Scientist: The target is a DUF3331 domain-containing protein from Caballeronia: MGPAANGHVSITIRERLTSRTASVSWSDSQLGCFAEQVWSLGRARVEDVCSISGEHIARGDPVFRPRKMRPPAINERSVIAAHHVLDAPLAE

The starting nanobody, numbered sequentially, is: EVQLVESGGGLVQAGGSLRLFCAASGFTFSSYSMAWLRQAPGKRREWVALIGKRGLTIYADSVKDRFTISRDNAKNTVSLQMNSLKPEDTAIYFCARLSSTEGPLWGQGTQVTVSS

Backbone model:
């Protein structure tokens, strides 16, 4: 019937590429997906919510977000708290 | 009861070094990512360094290559080695426990003052 995962976002940290970047898989059941997208370390620009855990993110907190691209990605404003990248399960 | 107690702060001249320590108690230390934050007078608290459960680290650009965060899970401690200190590093430094389900918890802080 109606989508069971309305607005559901699935994010997987594929691997850490450098000290400041990671390869991330992102999908949304309604908007689409990126099988592999580079996310980069930065500071939160505003108060926000972590896309993986739902935890509160304060302005200035360390986050990873999609690297800027042209045209902008559909998920360009998505952020995750940086500790998720550090604690992600190791790839095989 | 969860406690984080920072120590090692003090007065140091620019170019000098200090090592901060954070003693953790009341929780399973190895299960949490930890961080150092700082707050200068009149400014927002800002993160300085983050260390994951497995010891992977990231640093704020302003301190990269000068500061080193480390953890000792056997002693339940996090430390911050601060080298090449600058007057703009003057702040109260806080150790924090990070959690996906709870807000960060931090101690009362330790003052670092860097004179020019």
């Amino acid at each position: 019937m109606g989508p069971a995962a309305n607005g559901h976002v699935s994010i997987t940290i594929r691997e850490r590429l450098t000290s400041r970047t990671a390869s991330v898989s992102w999908s949304d059941s309604q908007l689409g997906c990126f099988a592999e997208q580079v996310w980069s370390l930065g500071r939160a620009r505003v108060e926000d919510v972590c896309s993986i855990s739902g935890e509160h993110i304060a302005r200035g907190d360390p986050v990873f977000r999609p690297r800027k691209m042209r045209p902008p990605a559909i998920n360009e404003r998505s952020v995750i708290a940086a500790h998720h990248v550090l604690d992600a399960p190791l790839a095989e | 009861e969860v406690q984080l107690v920072e120590s090692g702060g003090g007065l140091v001249q620019a170019g000098g070094s200090l090592r901060l320590f954070c003693a953790a108690s009341g929780f399973t230390f190895s299960s949490y990512s930890m961080a150092w934050l700082r707050q200068a007078p009149g400014k927002r608290r800002e993160w300085v360094a983050l260390i994951g459960k497995r010891g992977l680290t990231i640093y704020a650009d302003s301190v990269k290559d000068r500061f080193t965060i480390s953890r000792d899970n056997a002693k339940n401690t996090v430390s911050l080695q601060m080298n090449s200190l600058k007057p703009e590093d003057t702040a109260i430094y806080f150790c924090a426990r990070l959690s996906s389900t709870e807000g960060p918890l931090w101690g009362q802080g330790t003052q670092v003052t860097v004179s020019s």

Colleague: All structures and binding effects here are model predictions, not experimental findings.

Scientist: Round one is S100A in the binder's CDR3, where the serine grazes target S53, E55, H83 and H84. What happens?

Colleague: It is predicted to bind worse, so the start remains the working design. No reliable pose emerges, but the lost hydroxyl may matter among these polar neighbours.

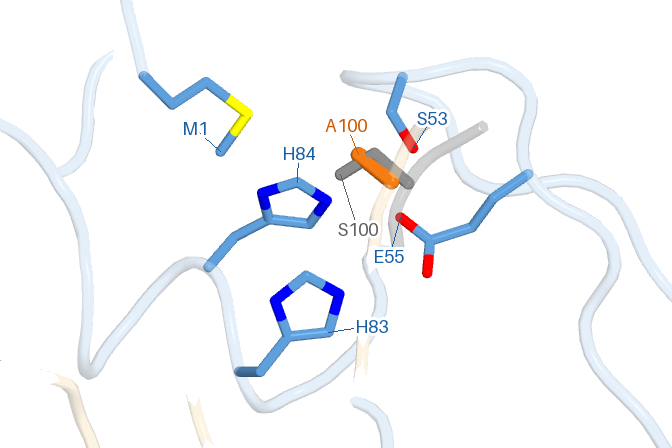
S100A is shown near target S53, E55, H83 and H84, with the old side chain gray, the new one orange and target residues blue. The close-ups each come from a single predicted structure, whose polar contacts are dashed; the discussion ignores those that don't recur across predictions.

Scientist: And L50F/L98V? CDR2's L50 rests against A82, H83 and L86 of a target helix, and CDR3's L98 against H83.

Colleague: The pair underperforms badly in silico and is dropped. Its placement is uncertain, and either change could be responsible.

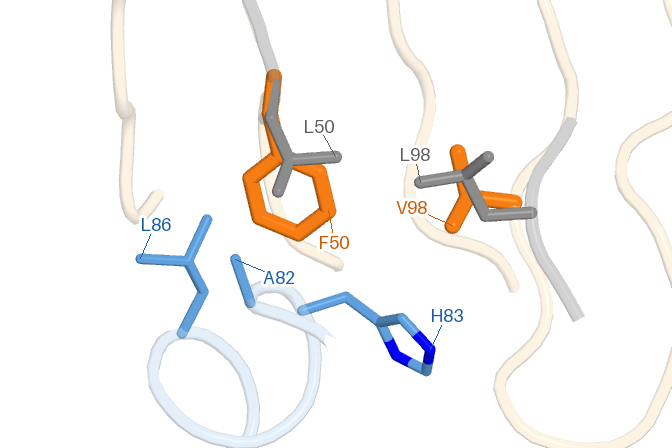
L50F/L98V is laid onto the earlier design's pose beside target A82, H83 and L86.

Scientist: What about R54Y in CDR2? The arginine hydrogen-bonds to the backbone of target L86 and A88 and leans on D87.

Colleague: That is predicted to boost binding and joins the working design. Tyrosine loses those bonds but stays against D87, while binder W47 gains contact with target R43, and binder L56 with target R16. The ring may seat the loop better.

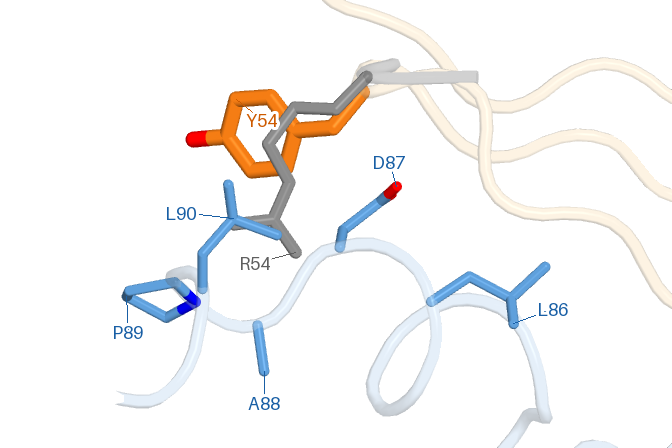
R54Y is shown with target L86, D87 and A88.

Scientist: Suppose we take Y54R/L56W. Y54 touches target D87, and L56, also in CDR2, touches target R16 and L86.

Colleague: It is predicted to bind far worse, so both are rejected. Arginine bonds to the backbone of D87 and A88, and tryptophan adds target V85 to leucine's contacts. Binder L50 reaches target P62, but W47 leaves R43. Undoing the earlier gain probably hurts, and tryptophan's bulk may too.

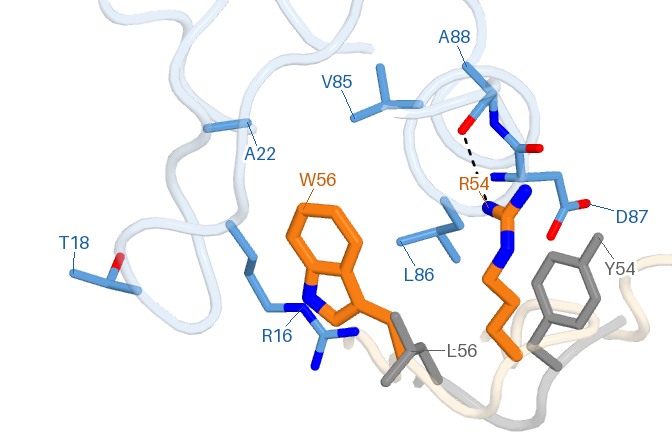
Y54R/L56W is shown with target R16, V85, L86, D87 and A88.

Scientist: How about Y59K, where the CDR2 tyrosine only brushes target R20?

Colleague: Predicted binding is about the same, and Y59 stays. Lysine finds no lasting partner, and binder W47 loses target R43. The position seems peripheral.

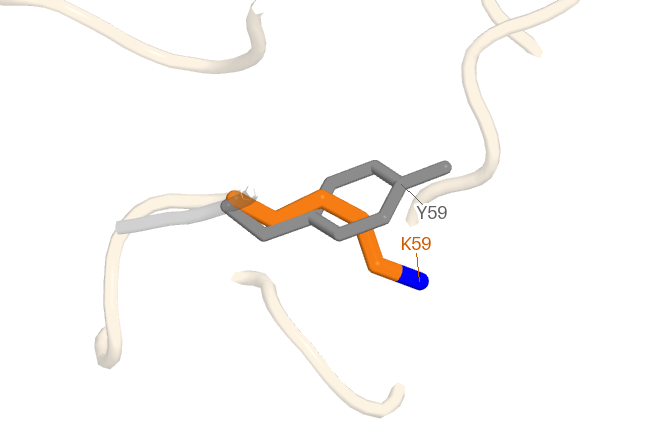
Y59K is shown with no target residue close enough to draw.

Scientist: Next is G52M/L56F in CDR2. The glycine skims target L86 and D87, while the leucine meets R16 and L86.

Colleague: Together they are predicted to diminish binding sharply, and neither is kept. There is no dependable pose. Methionine may not fit in glycine's space, though the changes aren't separated.

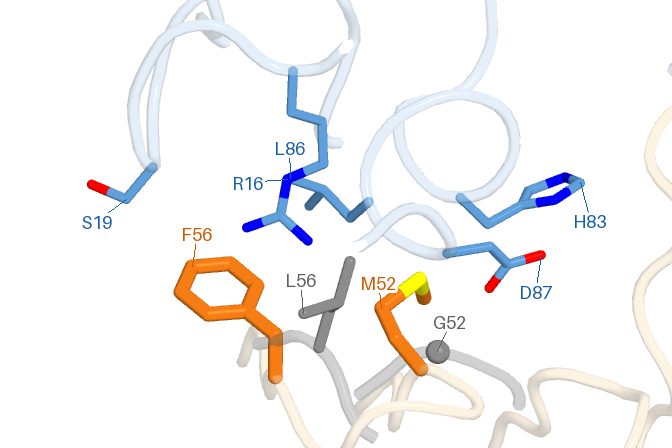
G52M/L56F is shown with target R16, L86 and D87.

Scientist: What does L50F do alone, replacing the leucine against target A82, H83 and L86?

Colleague: It underperforms heavily in silico, without a credible pose, so leucine stays. The ring is probably too large against the helix, which could account for round two.

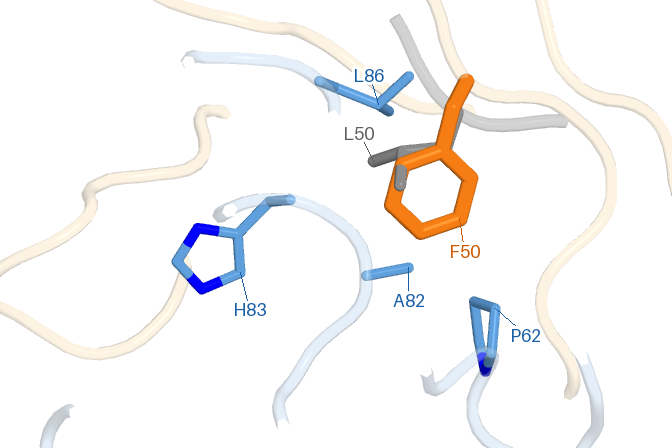
L50F is shown with target A82, H83 and L86.

Scientist: And I58Y? This CDR2 isoleucine nestles against target L41 and L86.

Colleague: The variant is predicted to bind much worse and is discarded. Its pose is unresolved, but a compact hydrophobic side chain plausibly suits those leucines better than a long ring with a hydroxyl.

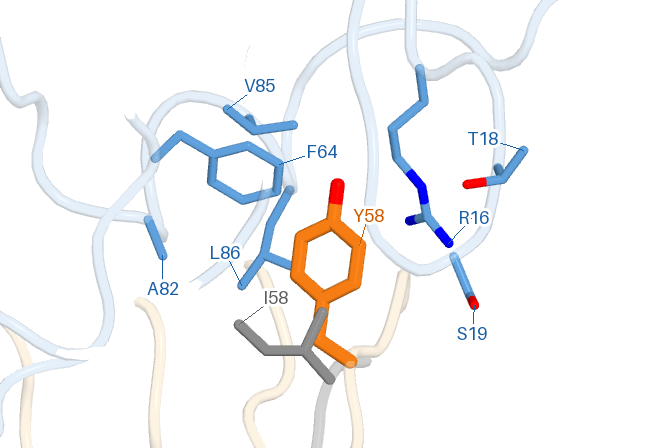
I58Y is shown with target R16, F64, V85 and L86.

Scientist: Consider L56Y/P104K. L56 lies against target R16 and L86, while P104 in CDR3 has no persistent contact.

Colleague: This outperforms the working design in silico, and both changes carry forward. Tyrosine keeps both contacts and hydrogen-bonds to R16, although binder T57 loses its backbone bond to that arginine. Lysine forms a salt bridge with target D61. Either or both could supply the gain.

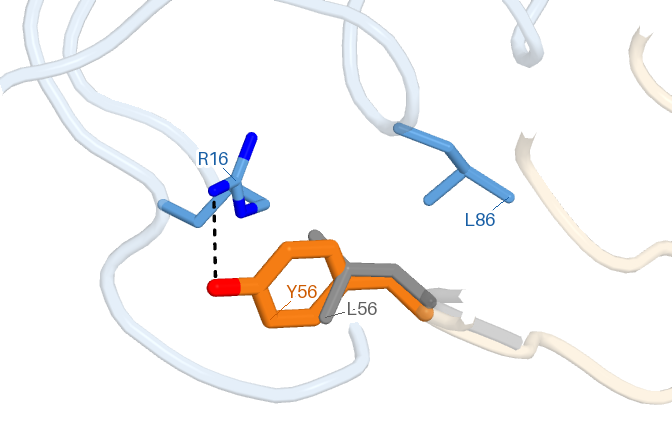
L56Y is shown with target R16 and L86.

Scientist: Then what does K104S do, given the lysine's bridge to target D61?

Colleague: Serine is predicted to diminish binding, so we keep lysine. Short and uncharged, it holds no stable contact, suggesting that the salt bridge contributes.

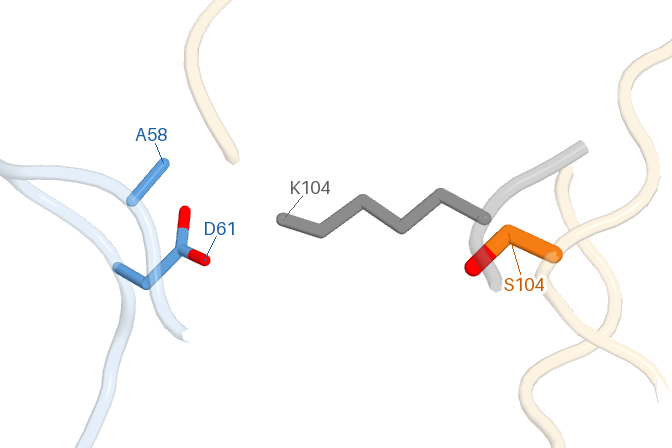
K104S is shown with target A58 and D61.

Scientist: How does L50F fare in this background? The leucine still touches target A82, H83 and L86.

Colleague: Again it is predicted to bind far worse, with no trustworthy pose, and L50 remains. The changes elsewhere apparently make no room for the ring.

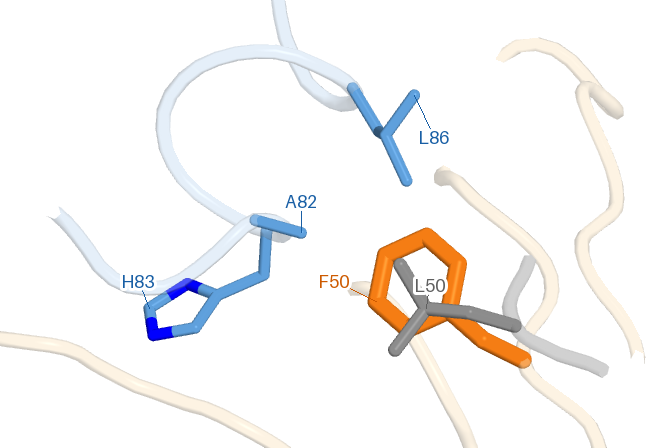
L50F is shown beside target A82, H83 and L86.

Scientist: And L98V by itself, where the leucine rests on target H83?

Colleague: It is predicted to bind better and enters the working design. Valine touches the same histidine, so the contacts don't explain the gain. It does point to L50F as the liability in round two.

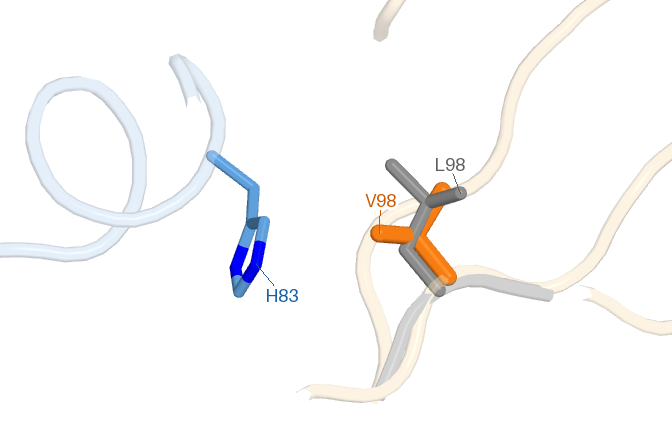
L98V is shown with target H83.

Scientist: What about Y56E? The tyrosine hydrogen-bonds to target R16 and lies against both it and L86.

Colleague: Glutamate underperforms in silico and is set aside. It makes a salt bridge with R16 and still touches L86, but charge pairing apparently cannot replace the ring's broad packing.

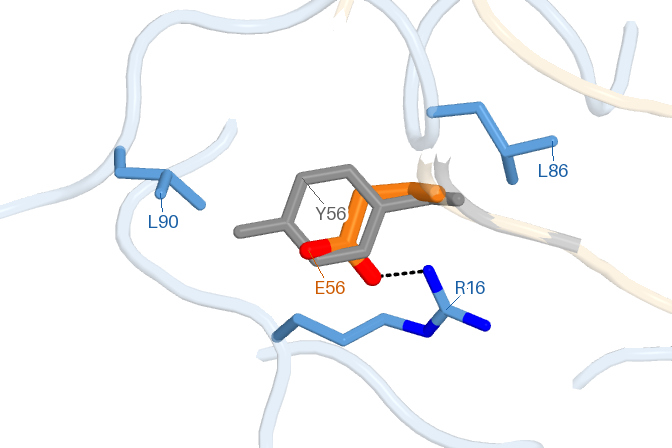
Y56E is shown with target R16, L86 and L90.

Scientist: And the opposite charge, Y56R, replacing that same tyrosine against target R16 and L86?

Colleague: This too is predicted to bind worse, leaving Y56 in place. Arginine touches L86 and bonds to the backbone of target L86 and A88, but loses R16, perhaps through repulsion. Neither charge seems to serve both neighbours as tyrosine does.

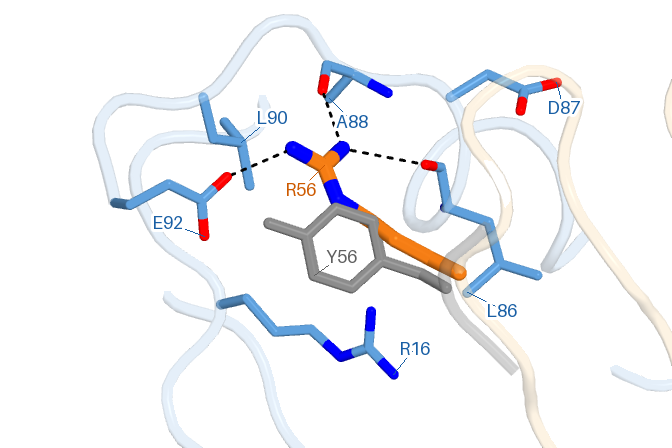
Y56R is shown with target R16, L86 and A88.

Scientist: Take L50Y/K53Q. L50 contacts target A82, H83 and L86, and CDR2's K53 lies against target D87 with a backbone hydrogen bond.

Colleague: The combination is predicted to diminish binding greatly and isn't adopted. Glutamine preserves the D87 contacts, but Y50 trades A82 and H83 for target P62. Binder W47 gains target G60 and D61, binder I58 gains P62, and Y56 loses its bond to R16. A ring at 50 may displace the interface, though K53Q could contribute.

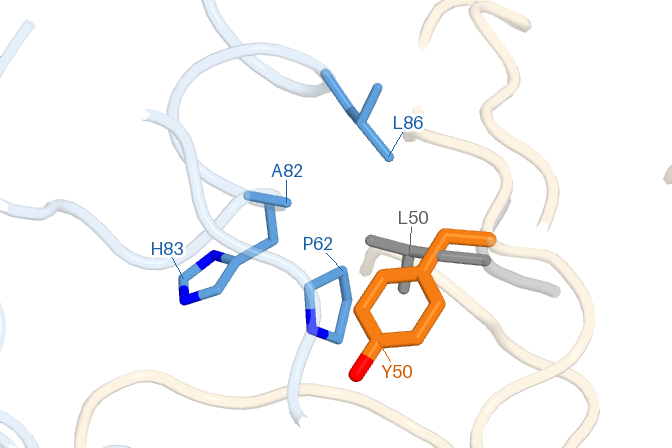
L50Y is shown with target P62, A82, H83 and L86.

Scientist: What of G52S, a small addition where glycine just grazes target L86 and D87?

Colleague: It underperforms severely in silico, so glycine stays. Serine presses on L86, while binder L50 loses A82 and H83. Even a small side chain seems to push the loop off the helix, consistent with the methionine variant.

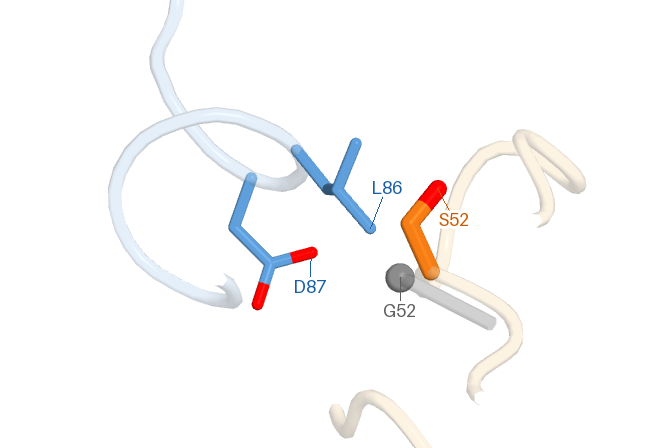
G52S is shown with target L86 and D87.

Scientist: And I51Y in CDR2? The isoleucine hardly reaches target L86.

Colleague: It is predicted to bind worse and is not retained. Tyrosine makes no sustained target contact, so the interface offers little explanation. It might disturb the loop's own packing.

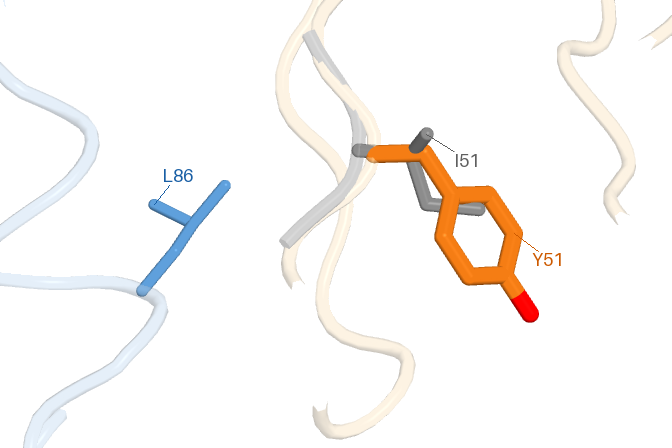
I51Y is shown with target L86.

Scientist: How about K53N/Y56E? K53 has its packing and backbone bond with target D87, and Y56 engages target R16 and L86.

Colleague: The pair is predicted to bind much worse, and the working design stands. Asparagine keeps the D87 contacts, while glutamate forms a salt bridge with R16 and touches target L90 instead of L86. Binder T57 regains its backbone bond to R16, but S100 loses a hydrogen bond to target E55. Y56E alone costs less, so K53N probably adds harm, perhaps by removing a positive charge near D87.

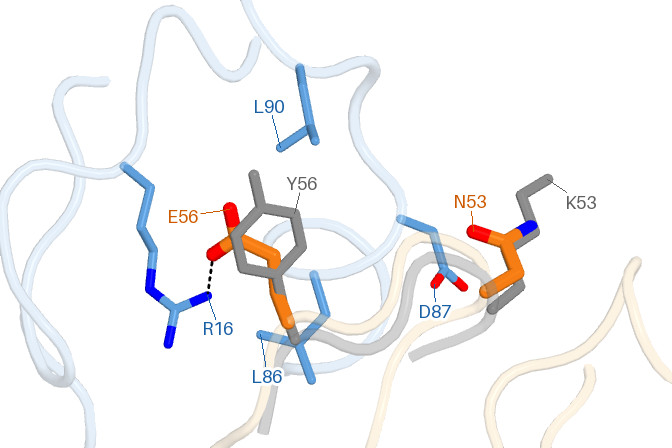
K53N/Y56E is shown with target R16, L86, D87 and L90.

Scientist: Which design is best overall?

Colleague: The one carrying R54Y/L56Y/L98V/P104K, which is predicted to bind far better than the start, with a confidently modelled interface: EVQLVESGGGLVQAGGSLRLFCAASGFTFSSYSMAWLRQAPGKRREWVALIGKYGYTIYADSVKDRFTISRDNAKNTVSLQMNSLKPEDTAIYFCARVSSTEGKLWGQGTQVTVSS

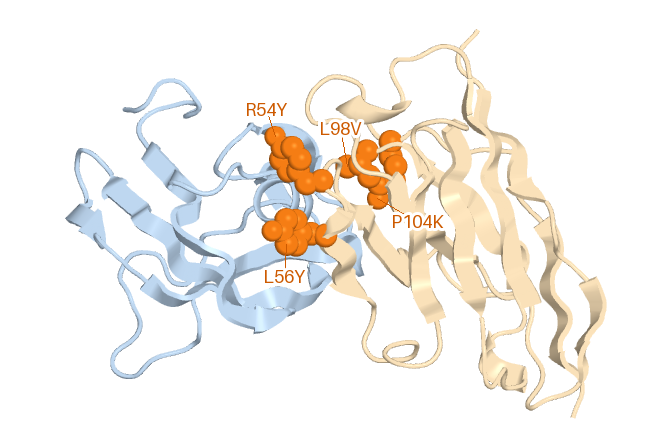
The final complex shows the target in pale blue, the binder in pale orange and side chains that differ from the start as orange spheres.

Scientist: So what does this target want from a binder?

Colleague: The predictions favor a close, hydrophobic fit around the target helix bearing A82, H83 and L86. On the binder, that means compact aliphatic side chains at L50, I58 and V98, and glycine at 52. They also favor tyrosine at 54 against target D87, and at 56, where it spans target R16 and L86.

Around that core, they favor binder K104 paired with target D61, S100 bonded to target E55, and probably K53 beside target D87. Binder S33, E46 and D61 make modelled polar contacts with target D87, R43 and R20 respectively, and W47 touches target P62, though none of those four is varied.

The changes to avoid are aromatic rings at 50, 51 or 58, added bulk at 52 and a charge at 56. Here, preserving the fit against the helix appears to matter more than adding hydrogen bonds.